User: The target is a DUF771 domain-containing protein from Lactiplantibacillus plantarum.

Target sequence: MSQLVELPIDKIMIEIPDDMRLVPKDASTNDSLVGRTWRMQELREWCGNKDEKWVRKNILANPKYRDELKDMERDHTLIWSNGPGSPWRFKANVMAEFLDRHWSELPW

Starting minibinder: SNDLAGMPKAEQLRILRRRLRISIRSRQQLLRKRAELRRRLAKAGGAEAADDRRKIRMASWYIRQFEEAMRRTRRRIRAVEAAN

Co-folded model of the target and the binder:
Amino acid sequence: MSQLVELPIDKIMIEIPDDMRLVPKDASTNDSLVGRTWRMQELREWCGNKDEKWVRKNILANPKYRDELKDMERDHTLIWSNGPGSPWRFKANVMAEFLDRHWSELPW
Amino acid sequence: SNDLAGMPKAEQLRILRRRLRISIRSRQQLLRKRAELRRRLAKAGGAEAADDRRKIRMASWYIRQFEEAMRRTRRRIRAVEAAN
Repeated sequence: MSQLVELPIDKIMIEIPDDMRLVPKDASTNDSLVGRTWRMQELREWCGNKDEKWVRKNILANPKYRDELKDMERDHTLIWSNGPGSPWRFKANVMAEFLDRHWSELPW
Repeated sequence: SNDLAGMPKAEQLRILRRRLRISIRSRQQLLRKRAELRRRLAKAGGAEAADDRRKIRMASWYIRQFEEAMRRTRRRIRAVEAAN
């Protein structure tokens, strides 16, 4: 059976098909990602299992995002890999919000 | 998971097409609300503007989930249509 759910967006009522579960933004983003550090594998999985070349080309090395990524590096929420002993590190909630803001711009 | 396994092909398609219609309708409802919020934000200031921005981000979050549901359901429909 489908269900109706009230969202905290002016109390609108939204119908959900019976094979779907809505993930609340505040609960999921705040609880599941806050305090987590991602390596490349976790970022790839968040992107729907895109390979590392896709992630680097379309996100990390994309000049469109250069200034924003520099801000993240300055804040220590992104650490660039310098080789095998220096893995990528991302603060998960910050990177996830970045991807949400740029979702429509990426070539999925 | 294939919660419809064992059903006749026609019944699987009927259920999947209904799920798709619900996701499409719910996405459109959120798109309309987000457009309303953007118009409201254009006239807002201070705390009201911050609240409208938050609601817009929340709407976009849910829109994305329905878009993913639509993609999954369309893939399942194609798979059932291709099965003998």

Model: All structures and binding changes here are computed predictions, not experimental observations.

User: What happens with the binder edits Trp61Gln, Arg64Asn and Gln65Trp?

Model: This mutant is predicted to bind worse. On the binder's second helix, Trp61 and Gln65 both hydrogen-bond to the backbone of target Val23. Both bonds disappear, and Trp65's new contacts with target Ile16, Met20 and Arg21 apparently don't compensate. Position 64 stays clear of the target. The starting sequence remains the working design.

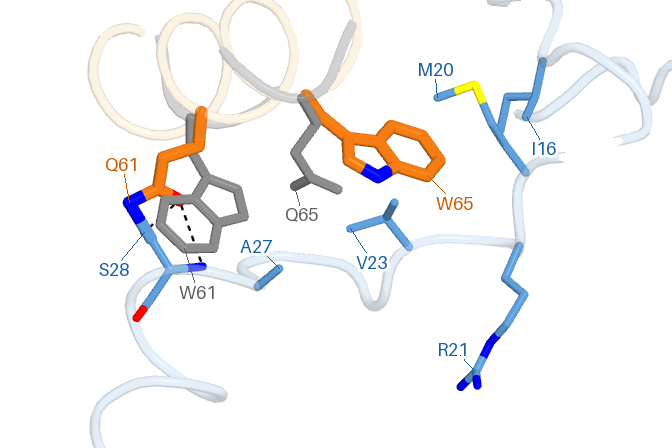
Gln65Trp and Trp61Gln near target Met20, Arg21 and Val23, with old side chains gray, new ones orange and target residues blue. In every panel, a dashed line is a polar contact in that particular model; a bond that most other predictions lack is treated as absent in the text.

User: How about Met58Leu, Trp61Ala and Phe66Val?

Model: They are expected to hurt. Leu58 preserves the contacts with target Pro8 and Ile9, but Ala61 gives up the bond to target Val23. Small Val66 reaches only Met20 of the target's nonpolar Ile14, Met20 and Leu22 patch, and the binder moves. Shrinking the aromatics probably leaves that surface poorly covered.

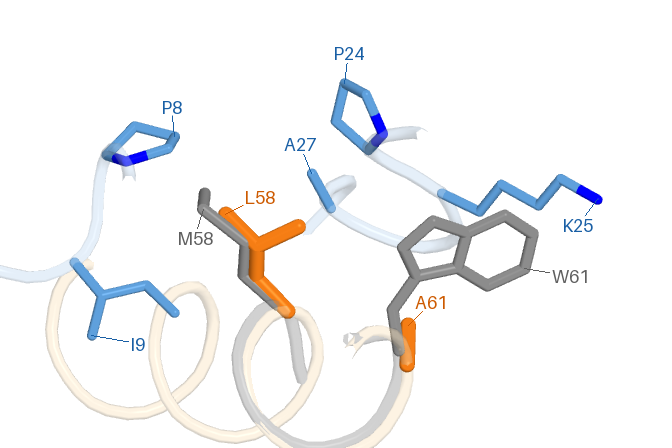
Met58Leu and Trp61Ala beside target Pro8, Ile9 and Lys25.

User: And Arg19Lys, Gln29Phe and Lys55Arg?

Model: The mutant is expected to be a weaker binder. On the first helix, Lys19 retains Arg19's salt bridge to target Asp19 but not to Asp18. Phe29 lies against target Ile12 and Ile14, but its ring cannot replace Gln29's hydrogen bond to the target's Met13 backbone. Arg55 behaves like the lysine.

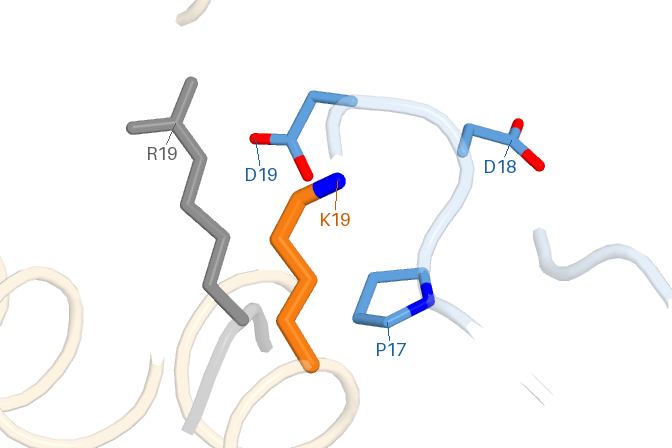
Arg19Lys beside target Pro17, Asp18 and Asp19.

User: What do Ser26Met, Lys33Thr and Arg57Glu do?

Model: They are predicted to destabilize the complex severely. Ser26 was bonded to the backbone of target Glu15, Lys33 paired with target Asp10, and Arg57 only grazed the target. The mutant cannot be placed reliably, so the cause is unclear.

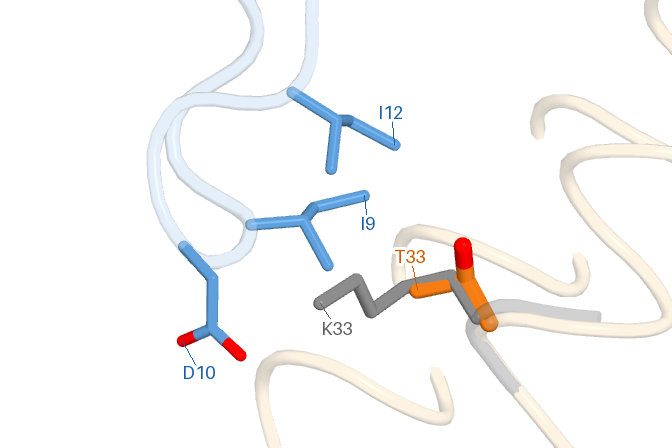
Lys33Thr near target Ile9, Asp10 and Ile12.

User: What about Arg19Met, Ser26Asp and Ala69Leu?

Model: This mutant is predicted to bind much worse. Uncharged Met19 forfeits the salt bridges to target Asp18 and Asp19. Asp26 keeps the backbone bond but brings negative charge beside target Glu15, which is probably unfavorable. Although Leu69 adds contact with target Pro17, the binder shifts, and its Gln29 and Leu30 leave target Ile14.

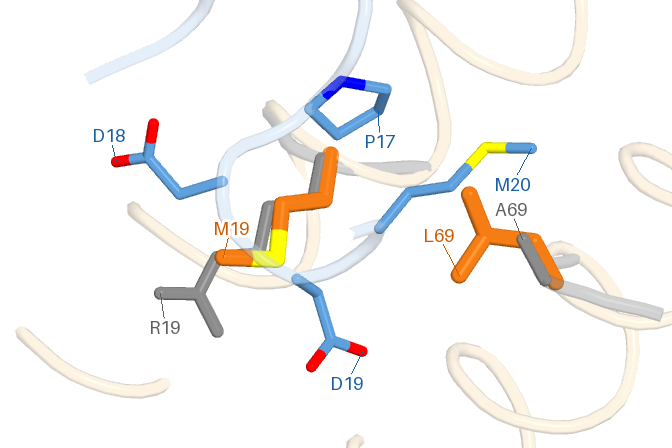
Arg19Met and Ala69Leu near target Asp18, Asp19 and Met20.

User: Suppose we make Arg18Lys, Gln29Arg and Lys33Arg.

Model: That is predicted to be harmless, with little change either way. Arg29 preserves the bond to target Met13, and Arg33 trades the salt bridge for hydrogen bonds to the backbone of target Ile9 and Asp10. Arg18 had little contact to lose. The working design stays the same.

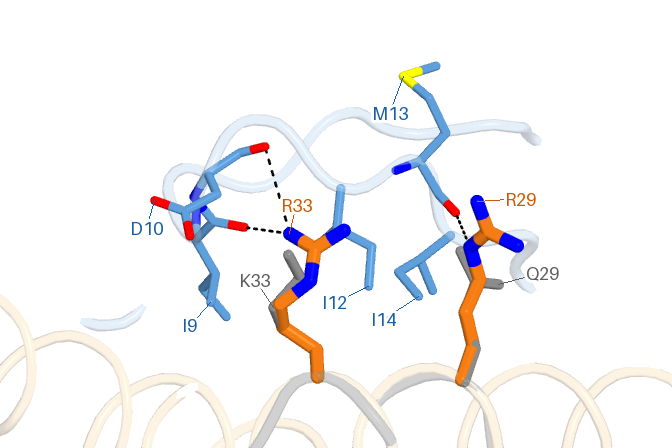
Lys33Arg and Gln29Arg along target Ile9, Asp10, Ile12 and Met13.

User: How do Ser26Gly, Lys33Glu and Arg64Tyr fare?

Model: They are predicted to be harmful. Gly26 loses the bond to target Glu15, and Glu33 cannot pair with target Asp10. Tyr64 finds target Val34 and Asn93, but the binder repositions and its Phe66 leaves target Leu22.

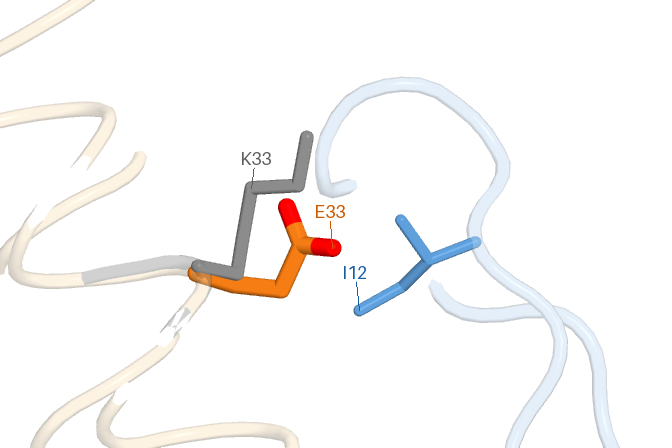
Lys33Glu beside target Ile12.

User: And Ser23Gly, Tyr62Glu and Arg71Glu?

Model: The mutant is predicted to bind worse. Tyr62 covered target Leu7, Ile9, Leu22 and Pro24, whereas Glu62 reaches only Leu7 and the binder slips. A charge likely suits this nonpolar surface poorly. Positions 23 and 71 have little or no contact before or after.

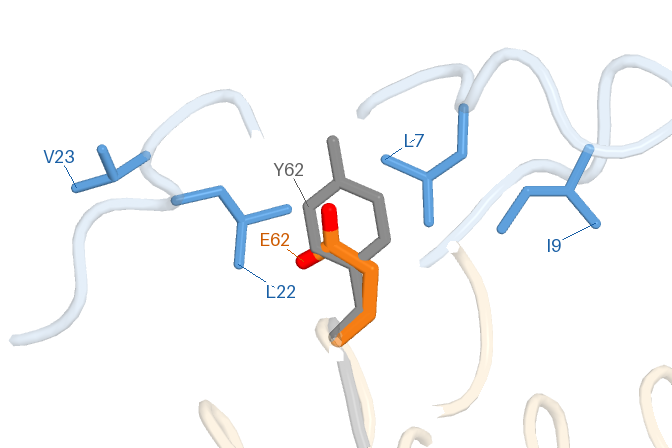
Tyr62Glu near target Leu7, Ile9 and Leu22.

User: What comes of Leu30Phe, Gln65Val and Phe66Trp?

Model: They are expected to hurt badly. Leu30 and Phe66 both met target Ile14, and Gln65 bonded to target Val23. Enlarging both nonpolar residues together might crowd the interface, but there is no dependable model of this complex to check.

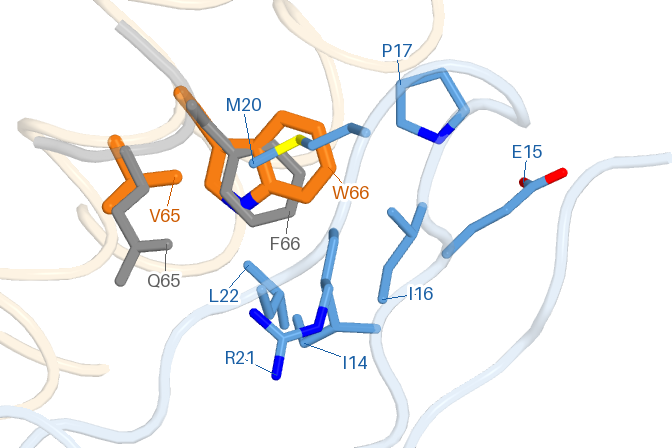
Phe66Trp and Gln65Val near target Ile14, Met20 and Leu22.

User: What about Lys33Pro, Lys55Glu and Arg71Leu?

Model: These are predicted to stabilize the complex, and the mutant becomes the working design. Arg71 made no lasting contact, but Leu71 nestles against target Gly48, Trp103 and Trp108, whose rings suit a nonpolar partner. Binder Arg34 also pairs with target Asp100, and binder Arg64 bonds to the backbone of target Trp46. This new surface seems to outweigh the salt bridges to target Asp10 lost at positions 33 and 55, though no edit is tested alone.

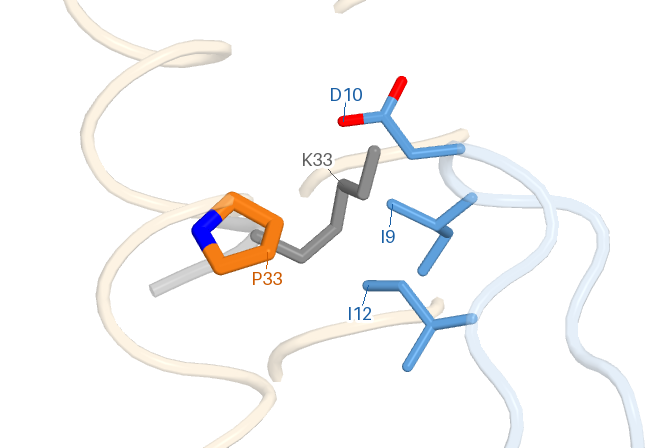
Lys33Pro beside target Ile9, Asp10 and Ile12.

User: From there, what do Arg38Glu, Ser60Ala and Phe66Trp do?

Model: The mutant is expected to be a far weaker binder. Arg38 paired with target Asp100, which a glutamate could repel. Ser60 had no stable contact, and Phe66 sat against target Ile14, Ile16 and Met20. The new placement is too uncertain to assign blame.

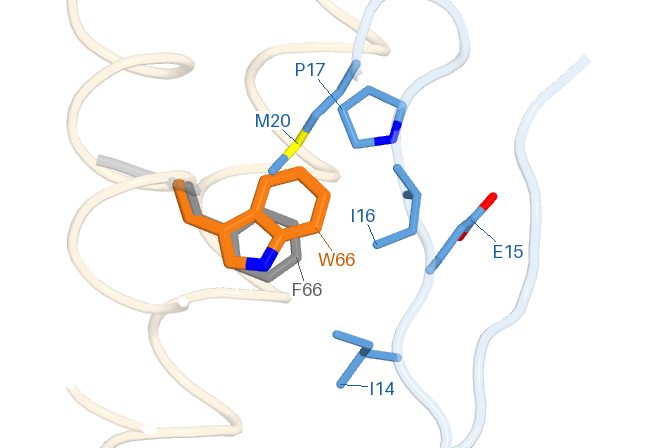
Phe66Trp near target Ile14, Ile16 and Met20.

User: How about Glu67Phe, Arg72Lys and Arg75Asn?

Model: They are predicted to destabilize the complex. Phe67 removes a negative charge near target Asp100 and touches target Cys47, Trp103 and Trp108. However, Asn75 drops Arg75's bond to the backbone of target Gly48, Leu71 leaves that glycine, and Lys72 loses a faint contact. The contacts don't clearly explain the net result.

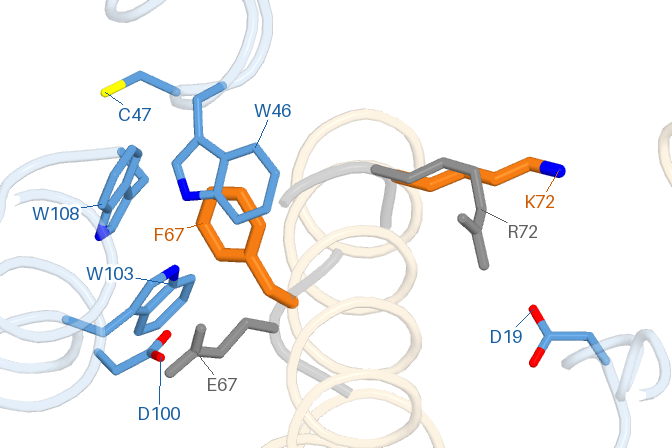
Glu67Phe and Arg72Lys with target Asp19, Cys47, Trp103 and Trp108.

User: And Ile22Val, Arg27His and Arg57Ala?

Model: This mutant is predicted to bind better and becomes the working design. Val22 keeps target Glu15 and Pro17 while releasing Ile16, His27 stays against target Trp103, and Ala57 loses a hydrogen bond to target Asn30. Binder Leu31 and Ile63 now touch target Asp100. Smaller side chains may let the helices settle closer, but the contacts give no clear reason.

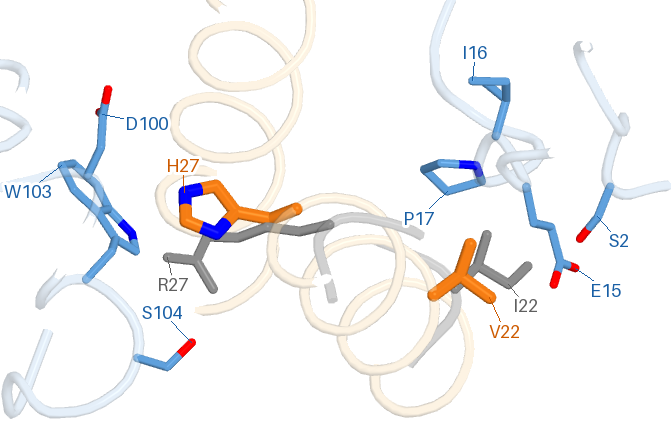
Ile22Val and Arg27His near target Glu15, Pro17 and Trp103.

User: What happens with Val22Tyr, Arg38His and Leu71Ala?

Model: They are predicted to be very harmful, and no trustworthy binding arrangement emerges. Tyrosine may be too bulky beside target Glu15 and Pro17, while alanine is probably too short to cover target Trp103 and Trp108. Arg38, now paired with target Glu97, is replaced too.

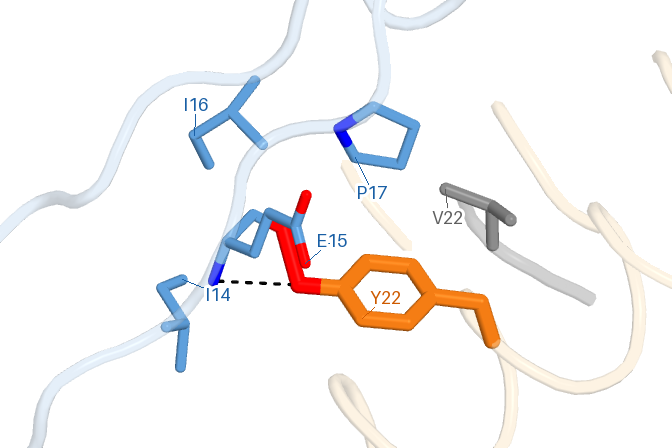
Val22Tyr beside target Glu15, Ile16 and Pro17.

User: What about Pro33Arg, Arg38Asn and Phe66Trp?

Model: The mutant is predicted to bind about equally well, and the working design stands. Arg33 restores a salt bridge to target Asp10, while Asn38 loses the one to target Glu97. Trp66 spreads across target Leu7, Ile14, Ile16, Met20 and Leu22. Tryptophan can therefore fit here, so its earlier outcomes probably depended on the accompanying edits or surrounding sequence.

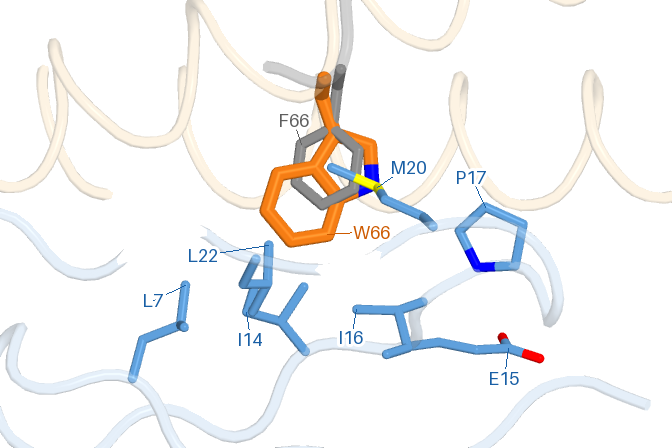
Phe66Trp among target Leu7, Ile14, Ile16, Met20 and Leu22.

User: How do Arg19Ser, Ser26His and Arg78Met fare?

Model: They are expected to hurt. Ser19 cannot form salt bridges with target Asp18 and Asp19, and Met78 loses the bond to the backbone of target Trp108. His26 still bonds to target Glu15, but its bulk may explain why binder Gln29 and Leu30 part from target Met13 and Ile14.

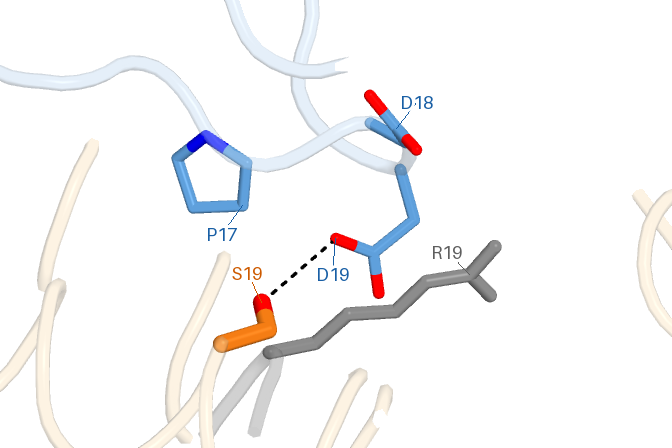
Arg19Ser beside target Pro17, Asp18 and Asp19.

User: And Ser23Phe, Ser26Asp and Arg38Thr?

Model: This mutant is predicted to bind far worse. Phe23 turns a glancing contact into firmer ones with target Pro17 and Met20, and Asp26 keeps the bond to target Glu15. Yet binder Gln29 and Leu30 again lose target Met13 and Ile14. Thr38 abandons target Glu97, but that loss was tolerated with Asn38, so suspicion falls more on the other edits.

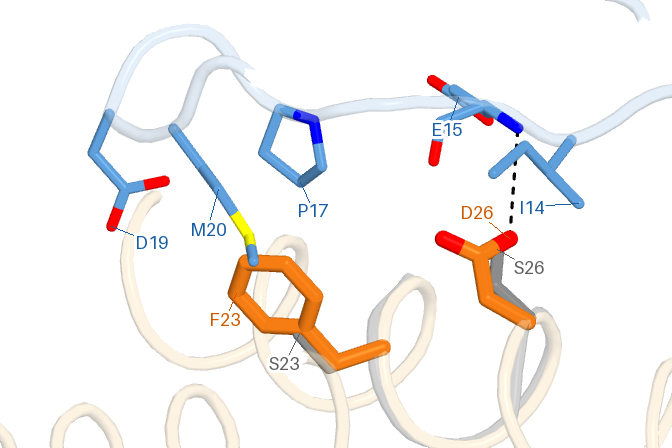
Ser26Asp and Ser23Phe near target Ile14, Glu15, Pro17 and Met20.

User: What do Glu55Lys, Leu71Arg and Thr73Arg do?

Model: They are predicted to destabilize the complex greatly, leaving the binder's position unresolved. Glu55 and Thr73 only skimmed the target, whereas Leu71 lay against target Cys47, Gly48, Trp103 and Trp108. Returning a charge to that largely nonpolar site is the likeliest cause.

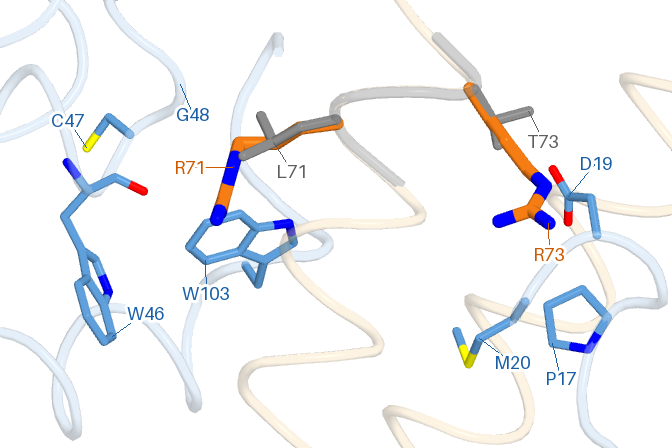
Leu71Arg and Thr73Arg with target Asp19, Cys47, Gly48 and Trp103.

User: How about Trp61Asp, Met70Tyr and Leu71Phe?

Model: The mutant is expected to be a weaker binder. Asp61 adds a salt bridge to target Lys25, and Phe71 keeps the leucine's partners. Tyr70 leaves target Trp103 and bonds to the backbone of target Trp108. Binder Gln29 loses its bond to target Met13, but the contacts don't single out a cause.

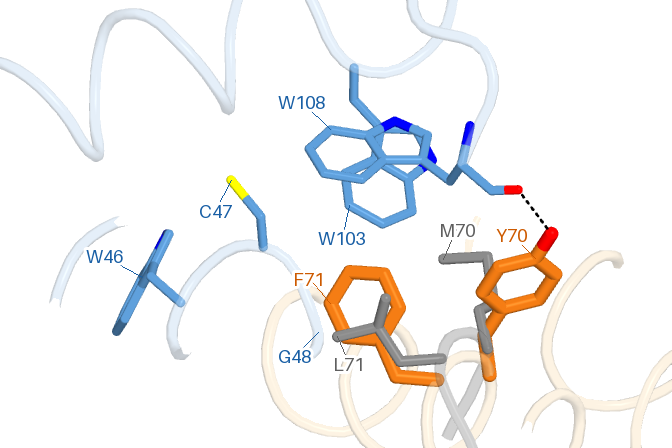
Leu71Phe and Met70Tyr near target Cys47, Gly48, Trp103 and Trp108.

User: Which design is best overall?

Model: The working design, carrying Ile22Val, Arg27His, Lys33Pro, Lys55Glu, Arg57Ala and Arg71Leu. It is predicted to bind far better than the start, with a confidently modelled interface.

Final sequence: SNDLAGMPKAEQLRILRRRLRVSIRSHQQLLRPRAELRRRLAKAGGAEAADDRREIAMASWYIRQFEEAMLRTRRRIRAVEAAN

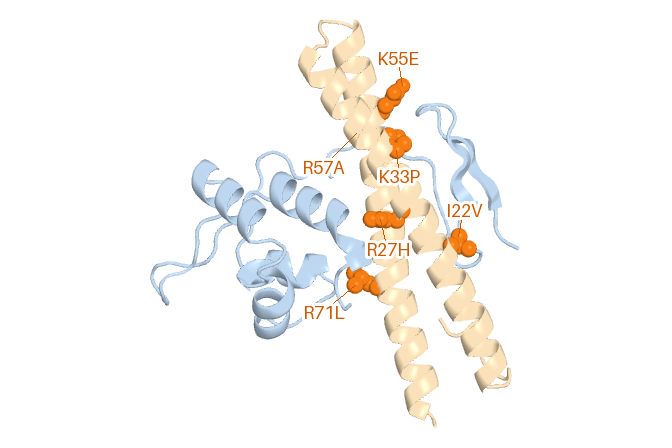
The whole final complex, with the target pale blue, the binder pale orange and side chains that differ from the start as orange spheres.

User: What does this target want from a binder?

Model: The predictions favor covering two nonpolar surfaces, though grouped edits make each preference an inference. Target Leu7, Ile14, Ile16, Met20 and Leu22 suit aromatics at binder positions 62 and 66, with Leu30 alongside. Target Trp103 and Trp108 suit Leu71, supported by Met70.

On the first helix, they favor Arg19 facing target Asp18 and Asp19, a compact nonpolar residue at 22, and Ser26 and Gln29 bonding to the backbone of target Glu15 and Met13. Salt bridges to target Asp10 appear dispensable once the tryptophan surface is engaged.

They disfavor charge at binder positions 62 and 71, shrinking Trp61, Phe66 or Leu71, and replacing Arg19 or Ser26, especially with aspartate at 26.